The binder covered a patch of loops on the low molecular weight phosphotyrosine protein phosphatase 1-like protein of Zygoptera (damselflies). A tryptophan, a proline and two adjacent tyrosines made up much of this surface, with leucines and acidic residues nearby and a helix at one edge.

Target sequence: MAERKRKILFVCLGNICRSPMAMAIFRNLTDDWDCDSAALGPWHTGNSPDRRAIKTLESYGIKLTHAARMITSNDFHTFDIIMGMDHENIKTLRGMAPPKTENKIKLITEFDPEKADIVPDPYYDSGAEGFDLCYKICKRSLEKFLSTNG

Starting minibinder, 74 residues: QLKADETYESKVKVDGEEFTLIIKGGELVTEVPESKKKKVKKEFRKSLFAEYFNGKGMTQETATAIFKKVIENI

Predicted structure:
Amino acid sequence: MAERKRKILFVCLGNICRSPMAMAIFRNLTDDWDCDSAALGPWHTGNSPDRRAIKTLESYGIKLTHAARMITSNDFHTFDIIMGMDHENIKTLRGMAPPKTENKIKLITEFDPEKADIVPDPYYDSGAEGFDLCYKICKRSLEKFLSTNG
Amino acid sequence: QLKADETYESKVKVDGEEFTLIIKGGELVTEVPESKKKKVKKEFRKSLFAEYFNGKGMTQETATAIFKKVIENI
Repeated sequence: MAERKRKILFVCLGNICRSPMAMAIFRNLTDDWDCDSAALGPWHTGNSPDRRAIKTLESYGIKLTHAARMITSNDFHTFDIIMGMDHENIKTLRGMAPPKTENKIKLITEFDPEKADIVPDPYYDSGAEGFDLCYKICKRSLEKFLSTNG
Repeated sequence: QLKADETYESKVKVDGEEFTLIIKGGELVTEVPESKKKKVKKEFRKSLFAEYFNGKGMTQETATAIFKKVIENI
């Protein structure tokens, strides 16, 4: 019998751009994990992902469907890994983590073989270039993550 | 929800200049120069999130209403 499926949660501020993209990319790379994505801020709760995120992933053959939700304290117990997109995400996650769950918190670019500092927030971009960058950083980071944590 | 007798005020600093964002009676009454709008929106989102997260008693509903009024009306 297989072990229980490992679980990973992708987190960004709004859960309509970066973290839903990371989630969809990860699901496309493997069936061996359960994954979800969540927001730190409340203001997009219930919304579908940004259309630019959806279109960008479609151009790579990936379907993105999600309804934004807030992270909960229970998520720190449910998920084995909680991945933030930037340093502000990590700081916030560490501030809310229940005792003995802090080691679950990872910055996604920690795994980037090209050593990007963060996944920049594309929300205020006028175009889609920031979404293509998000795809590329997330994909290579998650490929590396899976090569070692499989 | 912000009501007619409620005022929300936030100060953000962009390019060395301070902007005071005021919502009164559910309406944004502050004007921001076009050239500064993107940066003001980014700084305001950070400030609003910090206020919400650090337990100033702001509900999700209130934070969402403020976010939408500022972001959609600057």

All structures and outcomes described here were predicted by computation, and none was measured experimentally.

Two binder helices formed the starting interface. The first ran from the target's Tyr124, past Trp43, to Thr92 and Met96, while the second lay along the target's Pro42, Trp43, His44, Tyr123 and Tyr124. Each round mutated the best design so far and was compared with it.

Round 1 made Phe49Glu in the first helix, where the phenylalanine had rested against the target's Leu13, Leu40, Gly41, Trp43 and Thr92. The variant came out far behind in the prediction and could not be placed reliably on the target. A charged carboxylate was probably a poor substitute for a ring in this largely nonpolar site.

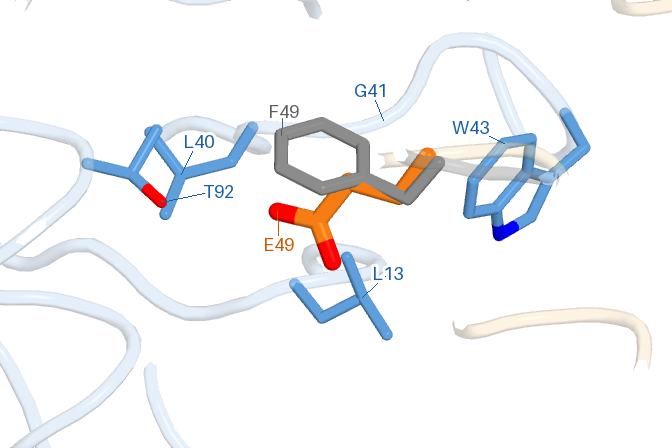
Phe49Glu beside target Leu13, Leu40, Gly41, Trp43 and Thr92, with the old side chain gray, the new one orange and target residues blue. Dashes in these pictures mark polar contacts in a single prediction; the discussion ignores those that don't recur across predictions.

Round 2 combined Thr64Val and Ile71Phe in the second helix, at positions that had touched the target's Trp43 and Tyr124, respectively. The prediction put the pair far behind. No dependable binding arrangement emerged, and the loss could not be assigned to either mutation.

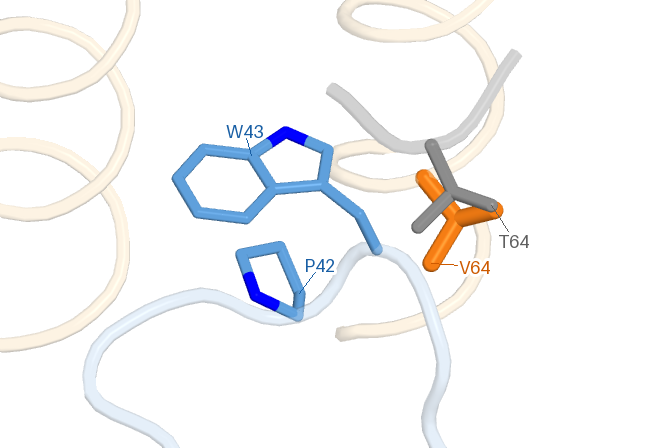
Thr64Val with target Pro42 and Trp43.

Round 3 introduced Phe53Val, Gln60Trp and Phe67Tyr. On the target, Phe53 had contacted Thr92 and Met96, Gln60 had met Pro42, and Phe67 had lain against Trp43, His44 and Tyr123. This design fell far behind, with its placement uncertain. Lost nonpolar surface at 53, added bulk at 60 or the new hydroxyl at 67 could each have contributed.

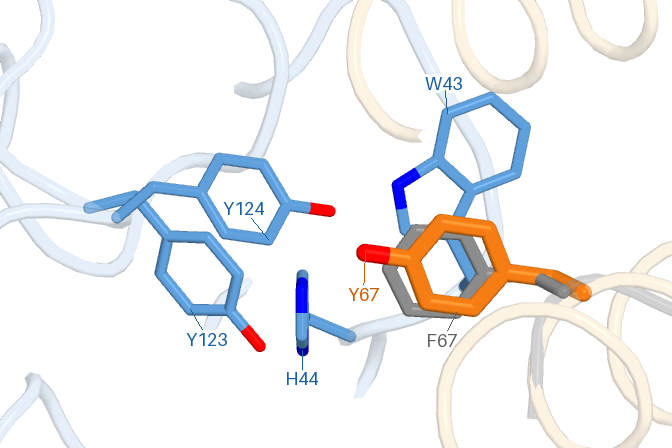
Phe67Tyr with target Trp43, His44, Tyr123 and Tyr124.

In round 4, Lys42Leu replaced a first-helix lysine that had leaned on the target's Tyr124. It came out behind, without a trustworthy model of the complex. Lysine can lay its flexible stem along a ring while keeping its charge in water, which branched leucine may have been unable to mimic.

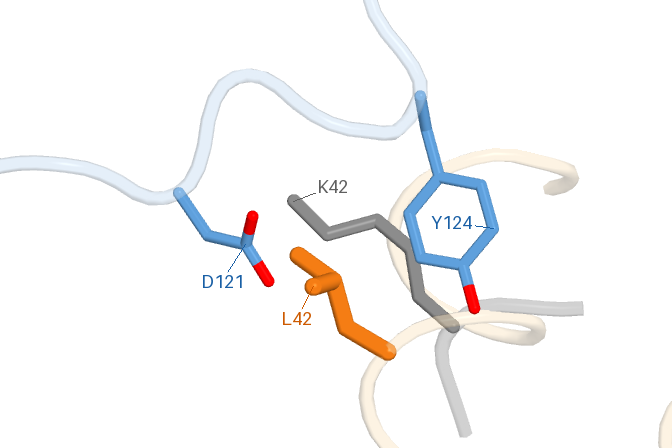
Lys42Leu with target Asp121 and Tyr124.

Round 5 brought together Lys41Ile, Tyr52Phe and Thr64Val. The old target partners were Tyr124 for Lys41, Pro42 and Met70 for Tyr52, and Trp43 for Thr64. The combination finished far behind in the prediction. Each mutation removed a polar group, but no reliable structure showed which loss mattered.

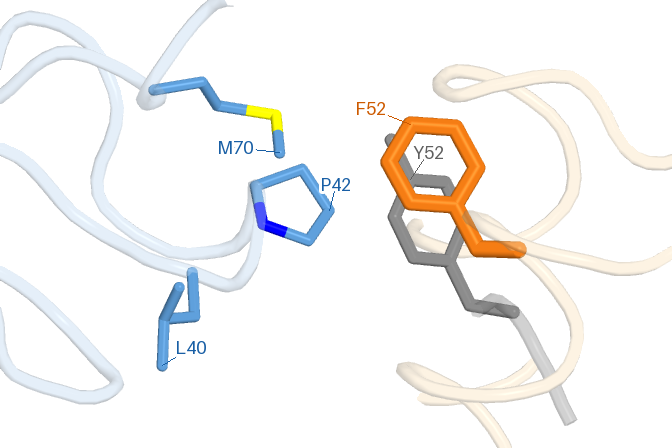
Tyr52Phe with target Leu40, Pro42 and Met70.

Round 6 tested Arg45Tyr. This first-helix arginine had touched the target's Leu13, Trp43 and Tyr124 and formed a salt bridge with its Asp121. Tyrosine came out behind, and its contacts could not be established. A large, rigid ring may have fitted poorly among the target's own aromatic side chains.

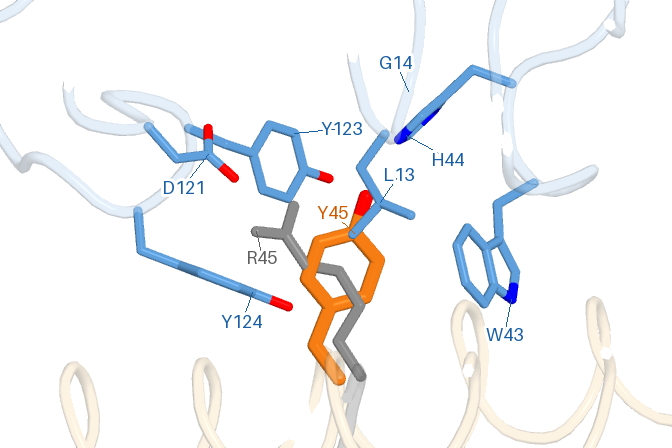
Arg45Tyr with target Leu13, Trp43, Asp121, Tyr124 and their neighbours.

Lys41Trp, in round 7, changed another binder lysine lying against the target's Tyr124. The prediction left it far behind and gave no settled position for the binder. The bulk of the indole or the loss of positive charge might have been responsible.

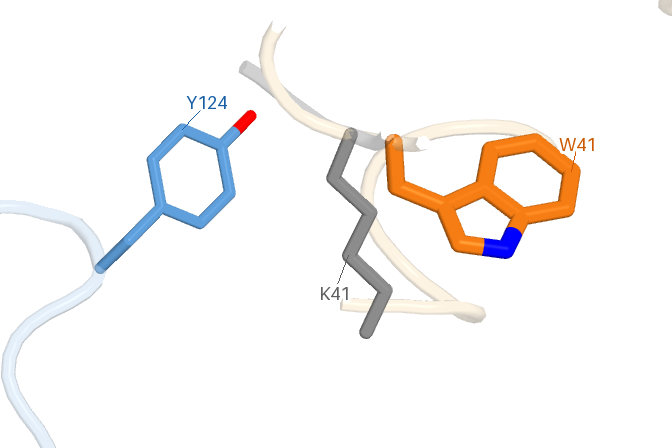
Lys41Trp overlaid on the earlier design's pose, with target Tyr124.

Round 8 paired Arg45Tyr with Ile71Val, altering the arginine beside the target's Leu13, Trp43, Asp121 and Tyr124 and the isoleucine on Tyr124. The pair landed far behind, again without a credible complex. Because the deficit exceeded that of Arg45Tyr alone, shortening residue 71 probably added a cost.

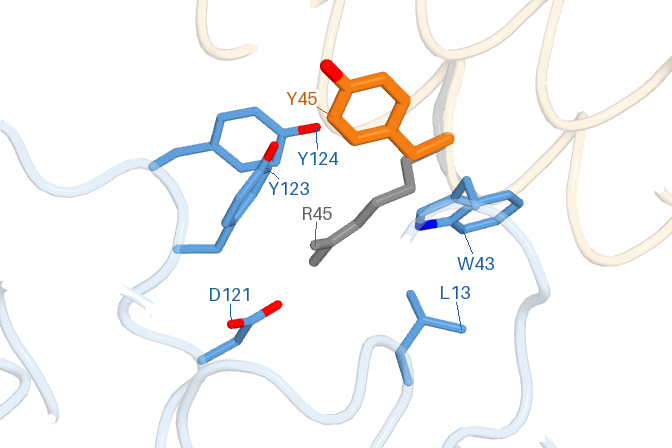
Arg45Tyr overlaid on the earlier design's pose, with target Leu13, Trp43, Asp121, Tyr123 and Tyr124.

Round 9 made Arg45Asp, Phe49Glu and Tyr52Gln along the helix face that had covered the target's Leu13, Pro42, Trp43 and their surroundings. The result was far behind, with no dependable contacts. Removing two rings and bringing two negative charges to a mostly nonpolar surface near the target's Asp121 was a plausible cause.

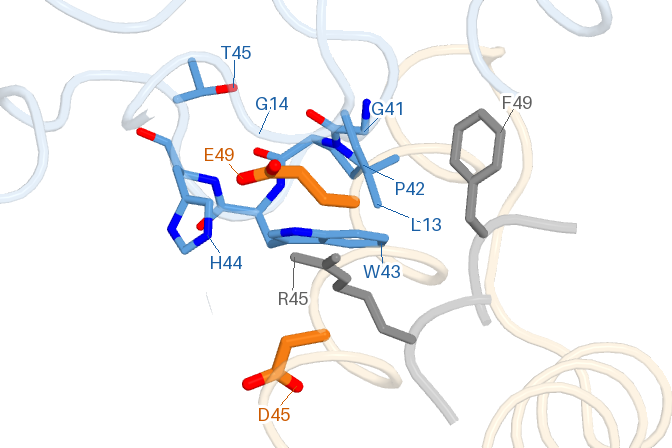
Phe49Glu and Arg45Asp overlaid on the earlier design's pose, with target residues including Leu13, Gly41, Pro42 and Trp43.

Round 10 tested Tyr52Phe alone, where the tyrosine had met the target's Pro42 and Met70. It came out about level and was not kept. Phenylalanine retained both contacts, suggesting that the hydroxyl added little and that the loss in round 5 involved the other mutations.

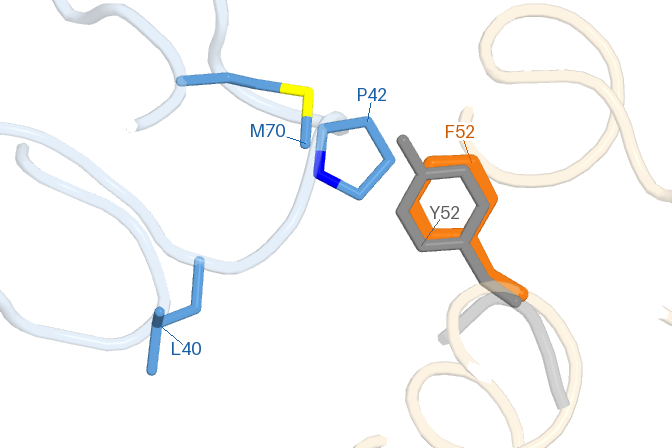
Tyr52Phe with target Leu40, Pro42 and Met70.

Round 11 combined Arg45His and Phe49Gln. Both original residues had touched the target's Leu13 and Trp43, and the arginine had also paired with its Asp121. The variant came out behind, and its interface was unresolved. A polar residue at 49 may have been costly, as in round 1, although the two effects were not separated.

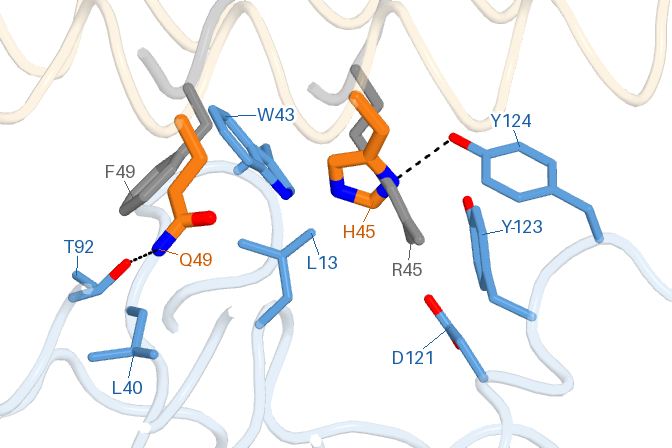
Arg45His and Phe49Gln with target residues including Leu13, Trp43, Thr92, Asp121 and Tyr124.

In round 12, Arg45His was accompanied by Val29Leu. Val29 sat in a binder loop with no consistent target contact, whereas Arg45 engaged the target's Leu13, Trp43, Asp121 and Tyr124. This design came out ahead in the prediction and replaced the starting sequence as the best design so far.

His45 gave up the salt bridge but kept the other three partners and formed hydrogen bonds to the target's Trp43 and Tyr124. Elsewhere, binder Lys68 gained a hydrogen bond to the backbone of target Trp43, binder Glu72 gained one to target Tyr123, and binder Ile71 loosened from Tyr124. A compact ring able to both pack and hydrogen-bond seemed to suit position 45. Leu29 still made no steady contact, but an indirect contribution could not be excluded.

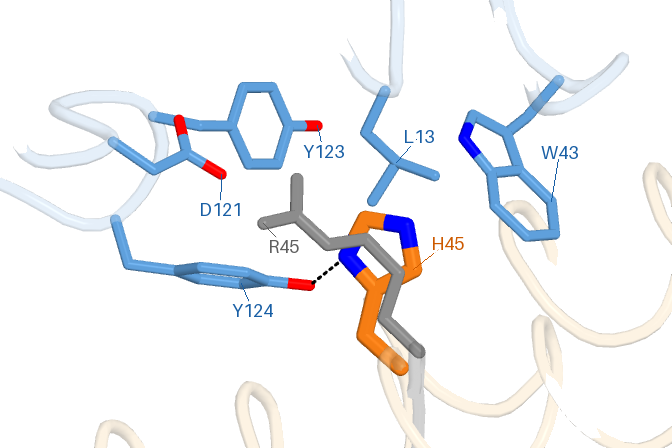
Arg45His with target Leu13, Trp43, Asp121, Tyr123 and Tyr124.

Round 13 added Phe53Arg, Gln60Asn and Ile71Phe. In the best design so far, Phe53 touched the target's Thr92 and Met96, Gln60 touched its Pro42 and Met70, and Ile71 only grazed its Tyr124. The prediction placed the variant ahead, and all three mutations were carried forward.

Arg53 kept only Thr92 and Asn60 only Pro42, while Phe71 reached both Tyr123 and Tyr124 of the target. Binder Lys38 gained a salt bridge to target Asp125 and binder Ala63 met target Trp43, although the hydrogen bonds from Lys68 and Glu72 disappeared. Fuller coverage of the tyrosine pair may have helped, but no mutation could be credited from this round alone.

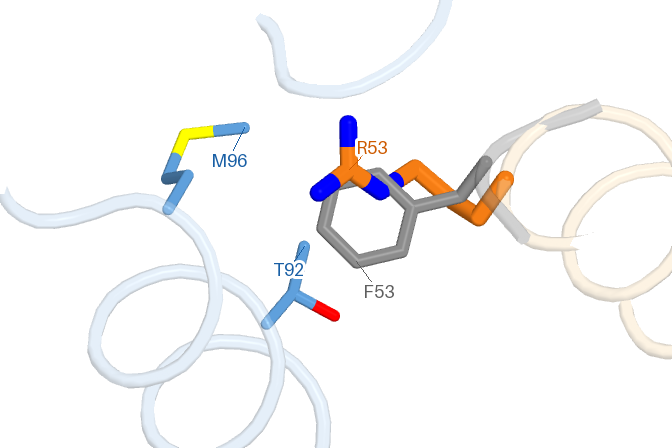
Phe53Arg with target Thr92 and Met96.

Round 14 made Asn60Gln, restoring the original residue where asparagine had touched the target's Pro42. It came out far behind. Glutamine also touched Pro42, so the contacts did not explain the gap, though the comparison indicated a preference for the shorter amide in this background.

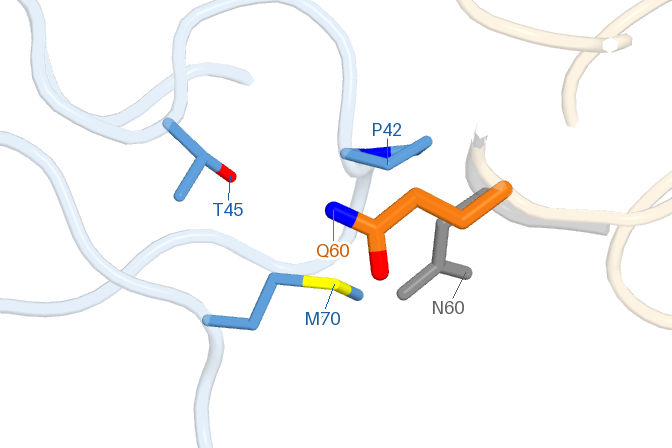
Asn60Gln with target Pro42, Thr45 and Met70.

Round 15 tested Thr64Val alone, at a threonine resting on the target's Trp43. The variant moved ahead in the prediction and became the best design so far. Valine lay against the target's Pro42 instead, and exchanging a hydroxyl for a methyl group plausibly suited that nonpolar ring. Val64 and Phe71, far behind together in round 2, were now both present, so their value apparently depended on the other mutations acquired since.

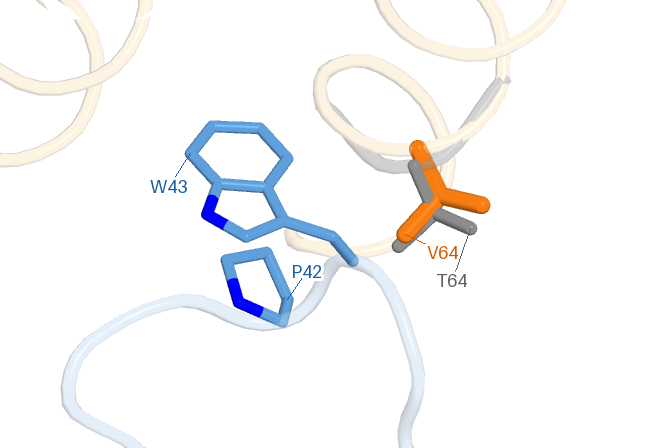
Thr64Val with target Pro42 and Trp43.

Round 16 combined Lys41His and Phe49Leu. Lys41 by then only brushed the target's Tyr124, while Phe49 still met its Leu13, Leu40, Gly41, Trp43 and Thr92. The pair fell far behind. His41 settled against Tyr124 and binder Arg53 gained a hydrogen bond to the backbone of target Leu40, but Leu49 no longer reached Gly41 or Thr92. Incomplete filling of that site was a likely cause, although a cost from His41 remained possible.

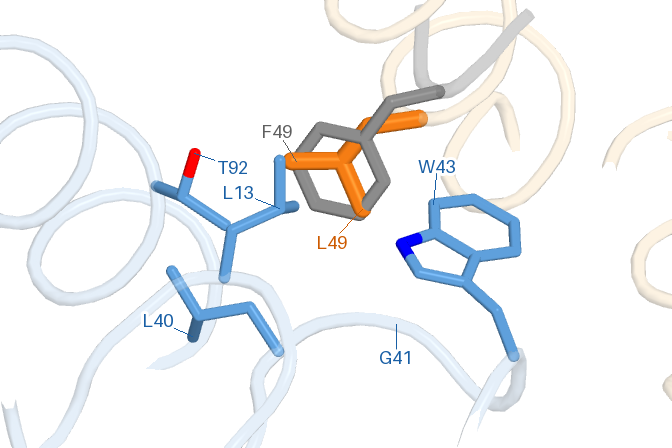
Phe49Leu with target Leu13, Leu40, Gly41, Trp43 and Thr92.

In round 17, Tyr52Trp enlarged the ring lying on the target's Pro42 and Met70. The prediction was essentially unchanged, and tyrosine was retained. Tryptophan kept both partners and added the target's Gly41, suggesting that a single ring already supplied the useful packing.

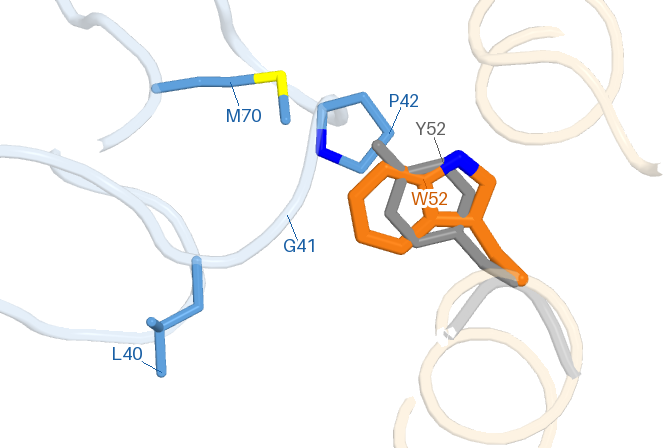
Tyr52Trp with target Leu40, Gly41, Pro42 and Met70.

The best design overall came from round 15 and carried Val29Leu, Arg45His, Phe53Arg, Gln60Asn, Thr64Val and Ile71Phe. It came out far ahead of the starting design in the prediction, with a confidently modelled interface.

Final sequence: QLKADETYESKVKVDGEEFTLIIKGGELLTEVPESKKKKVKKEFHKSLFAEYRNGKGMTNETAVAIFKKVFENI

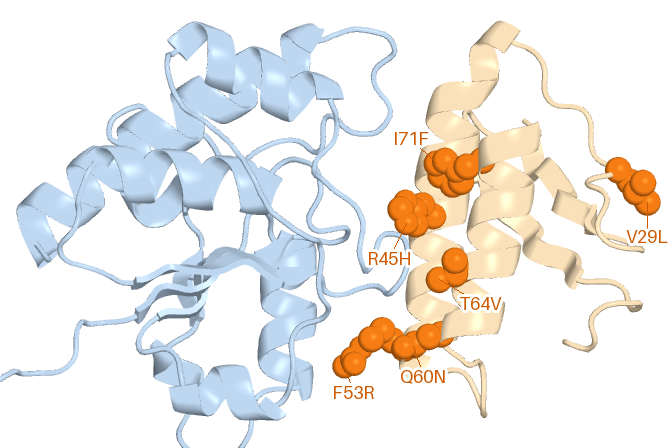
The whole final complex, with the target pale blue, the binder pale orange and side chains that differ from the start shown as orange spheres.

Taken together, the predictions favored a binder that surrounded the target's Trp43 and covered its Tyr123 and Tyr124. On the first binder helix, this meant phenylalanine at 49 for the nonpolar site, a compact, hydrogen-bonding histidine at 45, and an aromatic residue at 52, where tyrosine, phenylalanine and tryptophan fared about equally. Binder Leu48 flanked the target's tryptophan, Lys38 and Lys42 lay along its Tyr124, and arginine was accommodated at 53 beside its Thr92. On the second helix, the favored design had the short amide Asn60 and the small, nonpolar Val64 against the target's Pro42, with Ala63, Phe67 and Phe71 covering the target's aromatic residues. Among the retained mutations, only those at 60 and 64 were supported by single-mutation comparisons.

The predictions disfavored glutamate at binder position 49, tyrosine at 45, tryptophan at 41, leucine at 42 and a return to glutamine at 60. Combinations containing glutamine or leucine at 49, or valine at 71, also fell behind. The preferences at 64 and 71 appeared only in designs that already carried histidine at 45 and the accompanying changes, so the predictions favored choosing the side chains of the two helices together.